# Tuning a minibinder against a bacterial ArsC family protein

The target was a bacterial protein of the ArsC family, or possibly one domain of it. The site was a mostly helical surface where leucines and a valine lay among polar and charged side chains. A 70-residue minibinder met it through its second and third helices and the loop between them.

Target sequence: MTIFCYPNCSTCKRAIAYLESNGISYSYRNIQTQRPDKRELEAIIRQSGKDSKKFFNTSGQVYRSLALKEKLSHLKDDQILELLSSDGMLVKRPLLVCEQGVLVGFKESEWDAFFIRRGDAS

Starting binder: GPSPAELRRMRRRIRRARRRLRRVMRRHPGHRELAILDTILRLLERAETPPSNQVIAEILQDLERLIRNQ

A model of the two together, with the target as the first chain:
Amino acid sequence: MTIFCYPNCSTCKRAIAYLESNGISYSYRNIQTQRPDKRELEAIIRQSGKDSKKFFNTSGQVYRSLALKEKLSHLKDDQILELLSSDGMLVKRPLLVCEQGVLVGFKESEWDAFFIRRGDAS
Amino acid sequence: GPSPAELRRMRRRIRRARRRLRRVMRRHPGHRELAILDTILRLLERAETPPSNQVIAEILQDLERLIRNQ
């Protein structure tokens, strides 16, 4: 399983602590310097079953300063994928990807439910 | 839907905005917000349904704001 993070992100630190405290193995990728390209992002979003707009870091400075919410409403999914793949700081983190699914952002209750279903908390 | 003439006019506005933005980007290499705005304008120019005049005006206002803050 792979987790995409930004090193000084507090939410990412909580997600890493969650994985380690539960003995869950993971590969770390920097969301900015080792970002998923367009094809990889397409596969991740398809696997998640979530809308592509859910993958934007909506609390980010660029998202807010450029009012991306309004601009994205005029783009198709392929164009949104191209935008997300152009700059890793646009992508919401932590982003956890494994065979069984995708977790976007960190909510402990959502992560608890996911790993119980996966069977890692046996 | 928009007529072919409306589409051409909107795309001309977008292309003009992009030329201005790229001139500013040469003065500010590595400026993340300008690069992202240029990507958005490129994607909108190629869209099957171009954005409304209000969206284009908002993008131009964002460009002016970014220029003033440099």

Every structure and outcome here reflects a prediction model's reading of the interface, not an experiment. Each variant was built on and compared with the template, meaning the best design up to that point. Swaps always refer to binder residues.

## 1. Thr39→Arg + Leu43→Val + Ala47→Glu + Glu48→His

On helix 2, Thr39 touched the target's Leu83, and Leu43 its Leu75, Gln79 and Glu82. In the loop, Ala47 grazed target Gln79 and Glu48 formed a salt bridge with target Lys76.

Per the model, these swaps probably impaired recognition. Arg39 added target Ser86 and Glu47 met Gln79, but Val43 lost Leu75 and a backbone hydrogen bond to Gln79, while His48 made no lasting contact. The losses may have outweighed the gains.

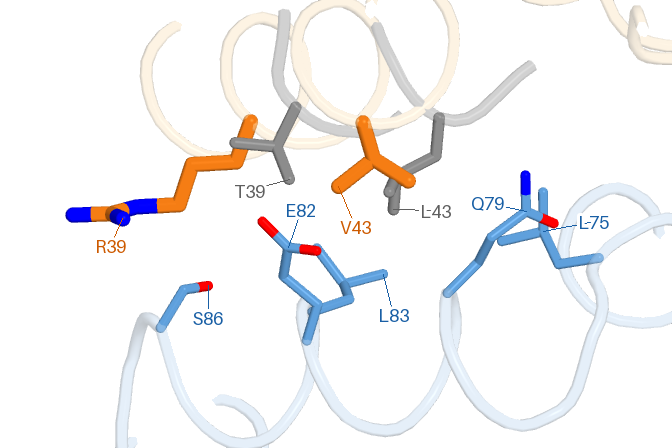
Leu43→Val and Thr39→Arg near target Leu75, Gln79, Glu82 and Leu83, with old side chains gray, new ones orange and target residues blue. Dashes in these pictures mark polar contacts in a single prediction; the discussion ignores those that don't recur across predictions.

## 2. Glu33→Arg + Ile36→Leu

Glu33 lay against target Val62 and hydrogen-bonded to target Ser65. Ile36 contacted the target's Leu66, Asp87 and Leu90.

Placed in the template, the pair shifted predicted binding sharply downward. No reliable complex emerged, so either the charge reversal or the altered branching could have been responsible.

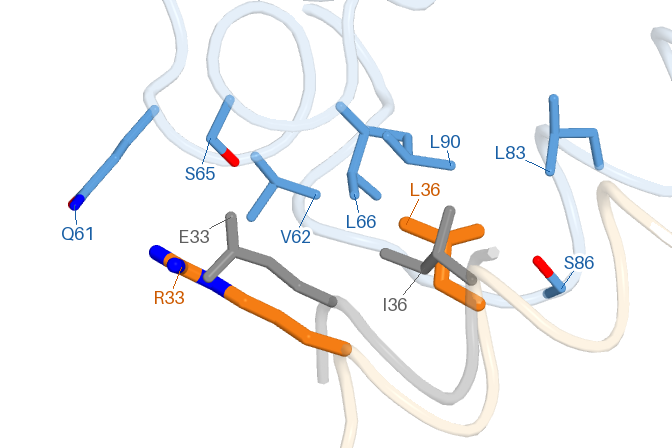
Ile36→Leu and Glu33→Arg beside target Val62, Ser65, Leu66 and Leu90.

## 3. Ile36→Val + Ala47→Asp + Val55→Met + Asp62→Glu

Ile36 sat against the target's Leu66, Asp87 and Leu90, and Ala47 skimmed its Gln79. On helix 3, Val55 touched target His74 and Asp62 paired with target Lys71.

So edited, the binder was predicted to bind more strongly, and it became the template. Val36 nestled among the target's Val62, Leu66, Leu68 and Leu90. Asp47 gained a salt bridge to target Lys76 and a hydrogen bond to Gln79. Met55 added target Lys71, while Glu62 traded that lysine for target Leu66. Better hydrophobic fit and new polar links may both have helped.

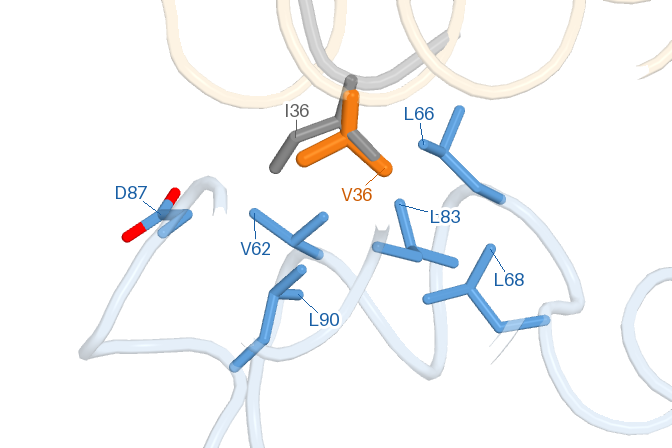
Ile36→Val among target Val62, Leu66, Leu68 and Leu90.

## 4. Val36→Leu

Val36 occupied the hydrophobic patch of target Val62, Leu66, Leu68 and Leu90.

The predicted interface was likely far worse than the template's, and the binder could not be placed with confidence. Valine and isoleucine both branch next to the backbone, whereas leucine branches farther out, a shape that may not have suited this patch.

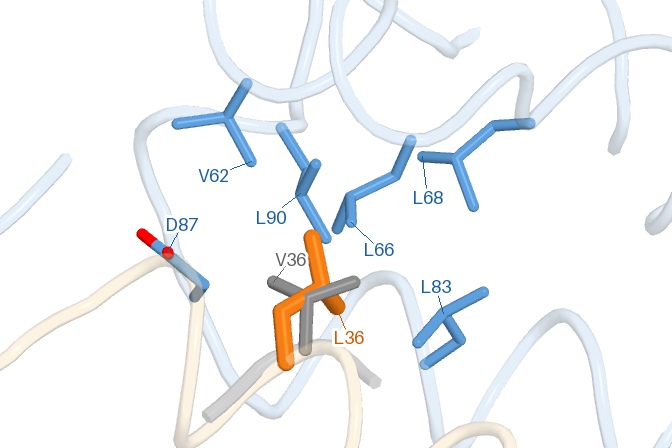
Val36→Leu with target Val62, Leu66, Leu68 and Leu90.

## 5. Leu43→Trp + Asp47→Gln

Leu43 rested on target Gln79 and Glu82, and Asp47 linked target Lys76 and Gln79.

Per the model, this pair probably impaired recognition severely, leaving no dependable binding mode. Tryptophan may have been too bulky, and neutral glutamine could not have kept the salt bridge.

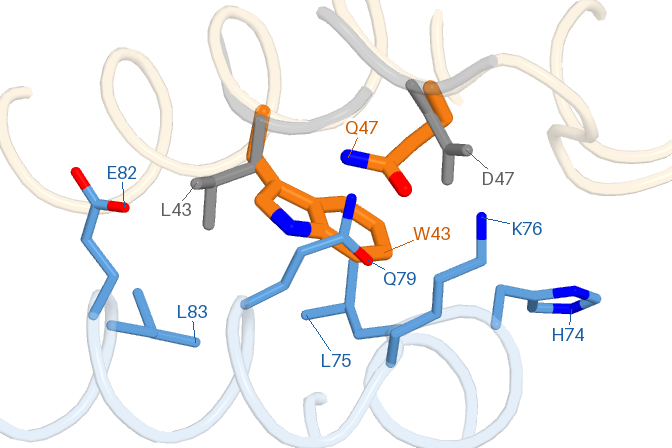
Leu43→Trp and Asp47→Gln, laid onto the earlier design's pose, near target Lys76, Gln79 and Glu82.

## 6. Glu33→Ser + Leu66→Arg

Glu33 contacted the target's Val62, Ser65 and Leu66. The binder's own Leu66, on helix 3, only brushed the target's Leu66.

In the template, these swaps moved predicted binding far in the unfavorable direction. With the placement uncertain, a shortened side chain and a new charge near hydrophobic surface both remained suspects.

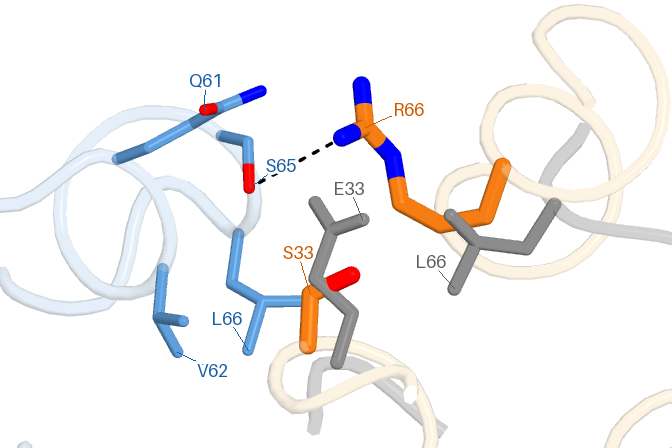
Glu33→Ser and binder Leu66→Arg near target Val62, Ser65 and Leu66.

## 7. Glu33→Val + Leu37→Trp

Glu33 supplied a hydrogen bond to target Ser65, while Leu37, a turn along helix 2, scarcely reached target Leu66.

The edited binder was expected to bind much less strongly. Both new residues touched target Leu66, but Val33 lost the hydrogen bond and target Val62, and binder Glu62 left that leucine. Extra hydrophobic bulk apparently did not compensate.

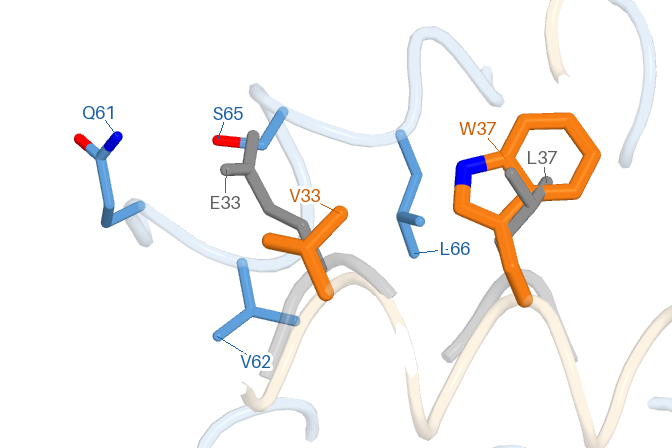
Glu33→Val and Leu37→Trp beside target Val62, Ser65 and Leu66.

## 8. Ile59→Leu

Ile59, on helix 3, made only glancing contact with target Lys71.

The modelled interface was likely better than the template's, and the swap was kept. Leu59 settled against Lys71, and binder Glu62 gained a salt bridge to it. Lysine has a hydrocarbon stem beneath its charged tip, which leucine probably reached more easily.

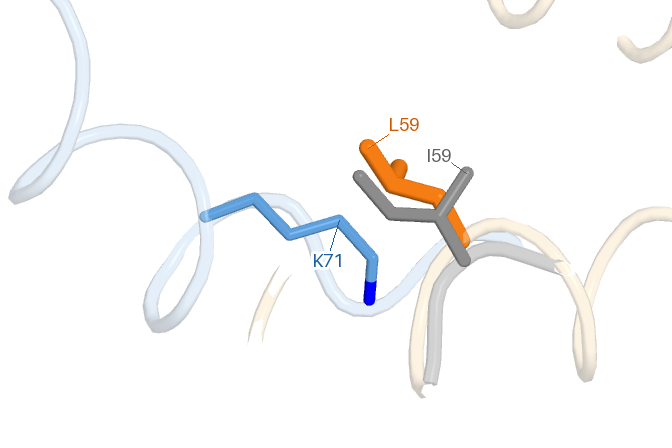
Ile59→Leu next to target Lys71.

## 9. Met55→Ile + Leu63→Ala

Met55 touched target Lys71 and His74, whereas Leu63, also on helix 3, had no persistent target contact.

Per the model, the pair probably enhanced recognition, and it entered the template. Ile55 kept only His74, and Ala63 stayed off the target. In the loop, Pro51 gained target His74 and Thr49 a hydrogen bond to target Lys76, though Glu62 lost its salt bridge. The benefit may have been indirect.

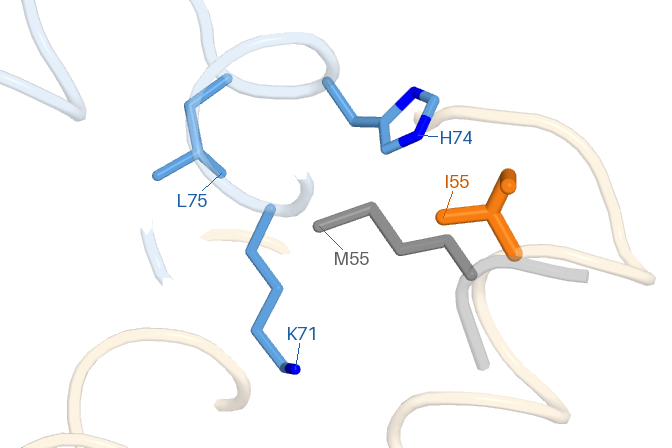
Met55→Ile near target Lys71, His74 and Leu75.

## 10. Val36→Leu

In the updated template, Val36 still faced target Val62, Leu66, Leu68 and Leu90.

Introduced here, leucine shifted predicted binding steeply downward. Leu36 exchanged target Leu68 for Leu83, and binder Pro51 lost target His74. This second isolated test suggested that shape mattered here beyond hydrophobicity.

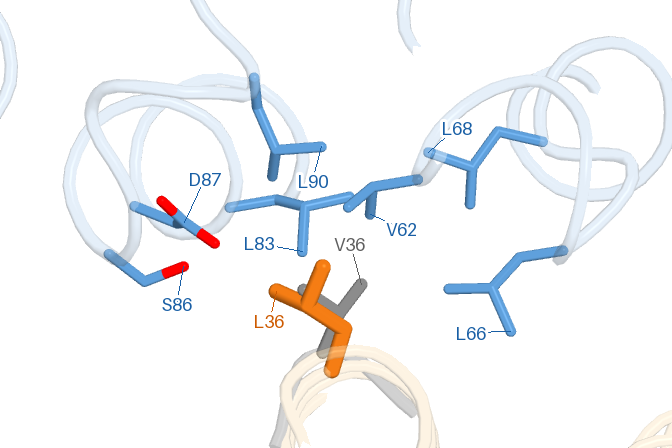
Val36→Leu amid target Val62, Leu66, Leu68, Leu83 and Leu90.

## 11. Leu59→Phe + Glu62→Ile

Leu59 leaned on target Lys71, while Glu62 had only marginal contact with the target's Ser65, Leu66 and Lys71.

This binder was predicted to bind more strongly and became the template. Phe59 stayed on Lys71, which gained a salt bridge from binder Glu58. Ile62 and binder Leu37 both engaged target Leu66. Fuller hydrophobic coverage was a plausible cause, although neither swap was tested alone.

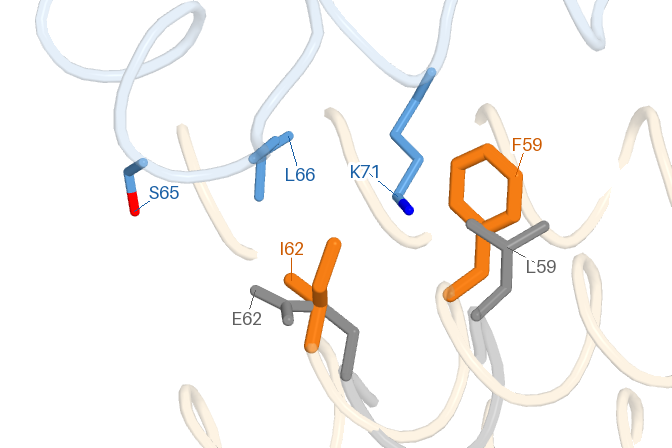
Glu62→Ile and Leu59→Phe with target Ser65, Leu66 and Lys71.

## 12. Ile40→Trp

Ile40, midway along helix 2, contacted target Leu83.

The computed interface was likely much worse than the template's. Trp40 reached the target's Leu66, Leu68, Lys71, Leu75 and Leu83, but binder Val36 lost target Leu90. Despite touching more, the large ring may have pried its neighbor out of place.

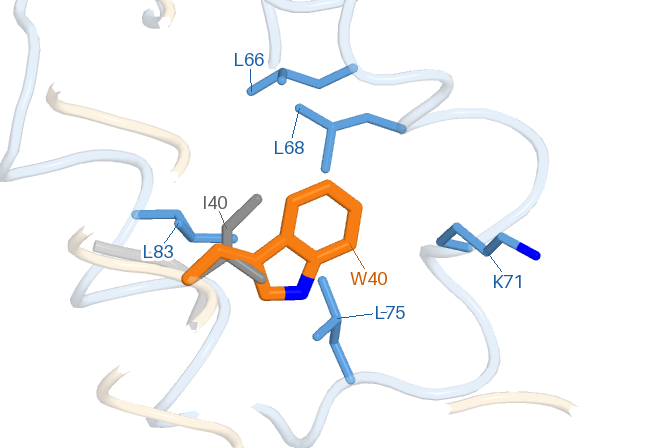
Ile40→Trp among target Leu66, Leu68, Lys71, Leu75 and Leu83.

## 13. Thr39→Phe

Thr39 also rested against target Leu83.

Per the model, phenylalanine probably left recognition about intact, and the template was unchanged. Phe39 added target Glu82 and Ser86, but binder Arg42 lost its salt bridge to Glu82. The effects may have cancelled.

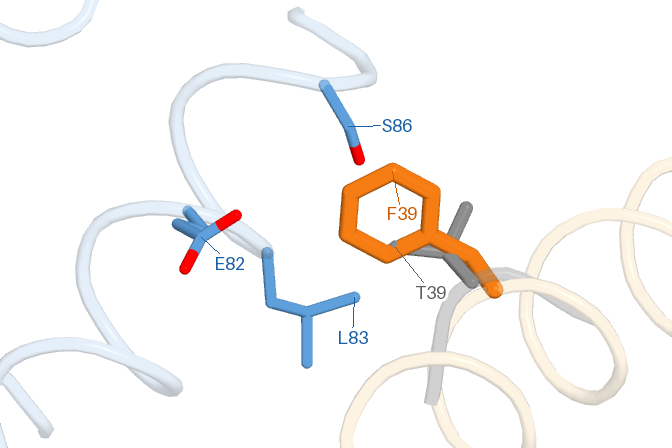
Thr39→Phe beside target Glu82, Leu83 and Ser86.

## 14. Leu37→Gln + Arg42→Tyr + Arg65→Lys + Leu66→Ala

Leu37 touched target Leu66, which the binder's Leu66 merely grazed. Arg42 paired with target Glu82, and Arg65 hydrogen-bonded to the backbone of target Ser65.

Added to the template, these swaps greatly weakened predicted binding, and no trustworthy arrangement was found. Removing both hydrophobic cover and a charge pair may have been too costly.

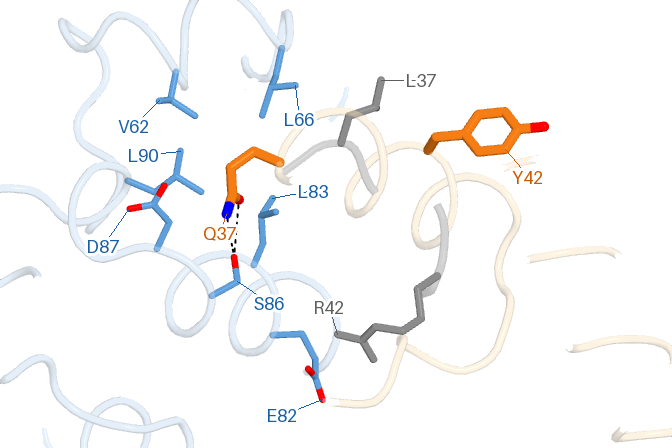
Leu37→Gln and Arg42→Tyr near target Leu66, Glu82 and Leu83.

## 15. Phe59→Asp

Phe59 lay against target Lys71, which was also paired with binder Glu58.

With aspartate, the binder was expected to bind far less strongly. Asp59 formed a salt bridge to Lys71, but Glu58 lost its own, and binder Arg32 left target Val62. The swap seemingly just relocated a charge pair while sacrificing hydrophobic packing.

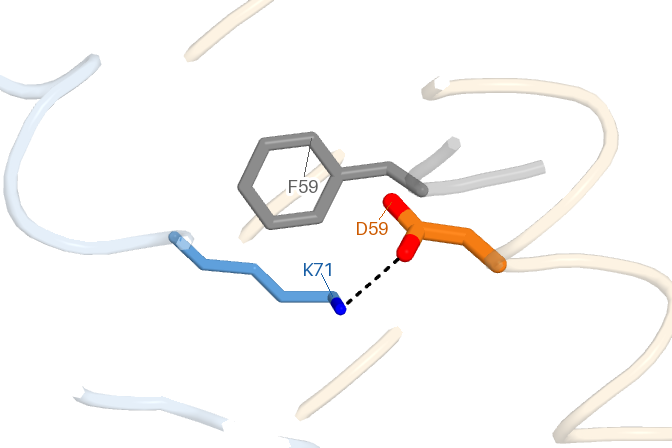
Phe59→Asp next to target Lys71.

## 16. Glu33→Ser + Leu37→Met + Thr49→Gln + Ile55→Ser

Glu33 contacted target Val62 and Ser65, and Leu37 target Leu66. Thr49 hydrogen-bonded to target Lys76, and Ile55 touched target His74.

The predicted interface was likely worse than the template's. Ser33 still bonded to Ser65 but lost Val62, Met37 kept Leu66, Gln49 retained only the backbone bond to Lys76, and Ser55 added a hydrogen bond to His74. The losses at 33 and 49 may have dominated.

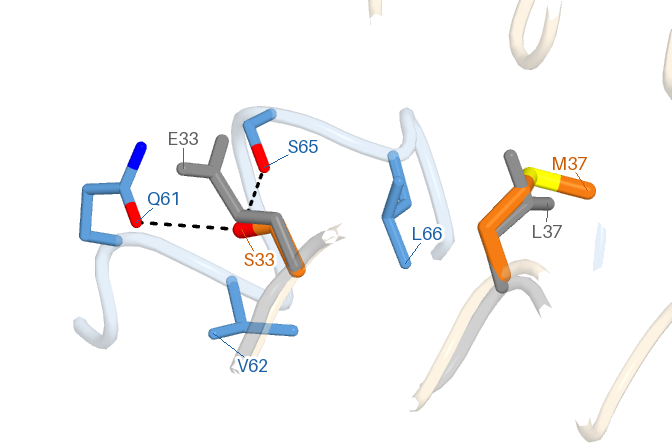
Glu33→Ser and Leu37→Met near target Val62, Ser65 and Leu66.

## 17. Leu37→Ile

Leu37 helped cover target Leu66.

Per the model, isoleucine probably left recognition much as it was, so the template stood. Ile37 hardly reached that leucine, but binder Glu33 gained contact with it, perhaps making up the difference.

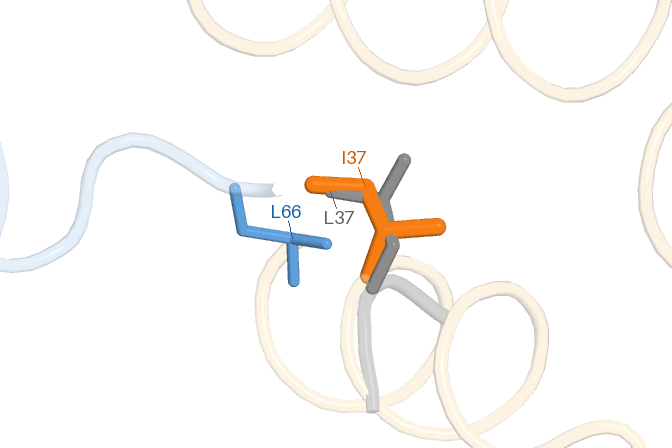
Leu37→Ile beside target Leu66.

## What the target favored

The best design was variant 11, which carried Ile36→Val + Ala47→Asp + Val55→Ile + Ile59→Phe + Asp62→Ile + Leu63→Ala relative to the start. Its interface was predicted with confidence and was far better than the original's.

Final binder: GPSPAELRRMRRRIRRARRRLRRVMRRHPGHRELAVLDTILRLLERDETPPSNQIIAEFLQIAERLIRNQ

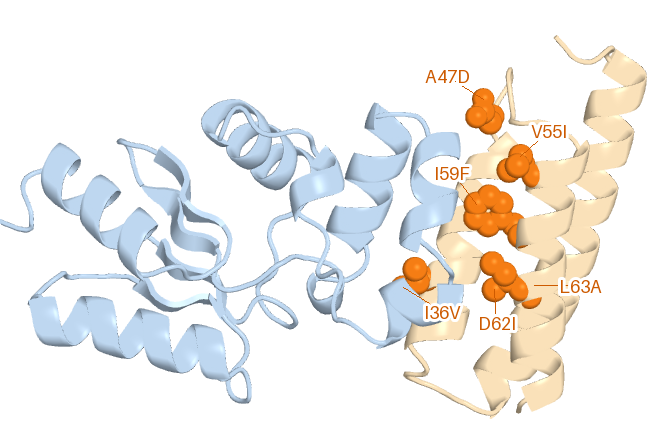
The final complex, with the target pale blue, the binder pale orange and side chains that differ from the start as orange spheres.

The predictions favored closely fitted hydrophobic side chains at the center: valine at binder position 36 against target Val62, Leu66 and Leu90, isoleucine at 40 against target Leu83, and leucine or phenylalanine at 59 along target Lys71. Leu37 and Ile62 covered target Leu66, while Ile55 and Pro51 met target His74. Position 37 tolerated isoleucine, and 39 phenylalanine.

Around this center, the favored design used complementary charges, pairing binder Arg32, Arg42, Asp47 and Glu58 with target Asp87, Glu82, Lys76 and Lys71, respectively. Binder Glu33 and Arg65 hydrogen-bonded to target Ser65, and Thr49 to target Lys76. Glu33 and Leu43 looked worth keeping, since every variant replacing either fared worse, though always alongside other swaps.

The clearest things to avoid, according to the predictions, were leucine at 36, tryptophan at 40 and aspartate at 59. Neither a broader contact nor a new salt bridge was enough when the side chain seemed to disturb the fit around it.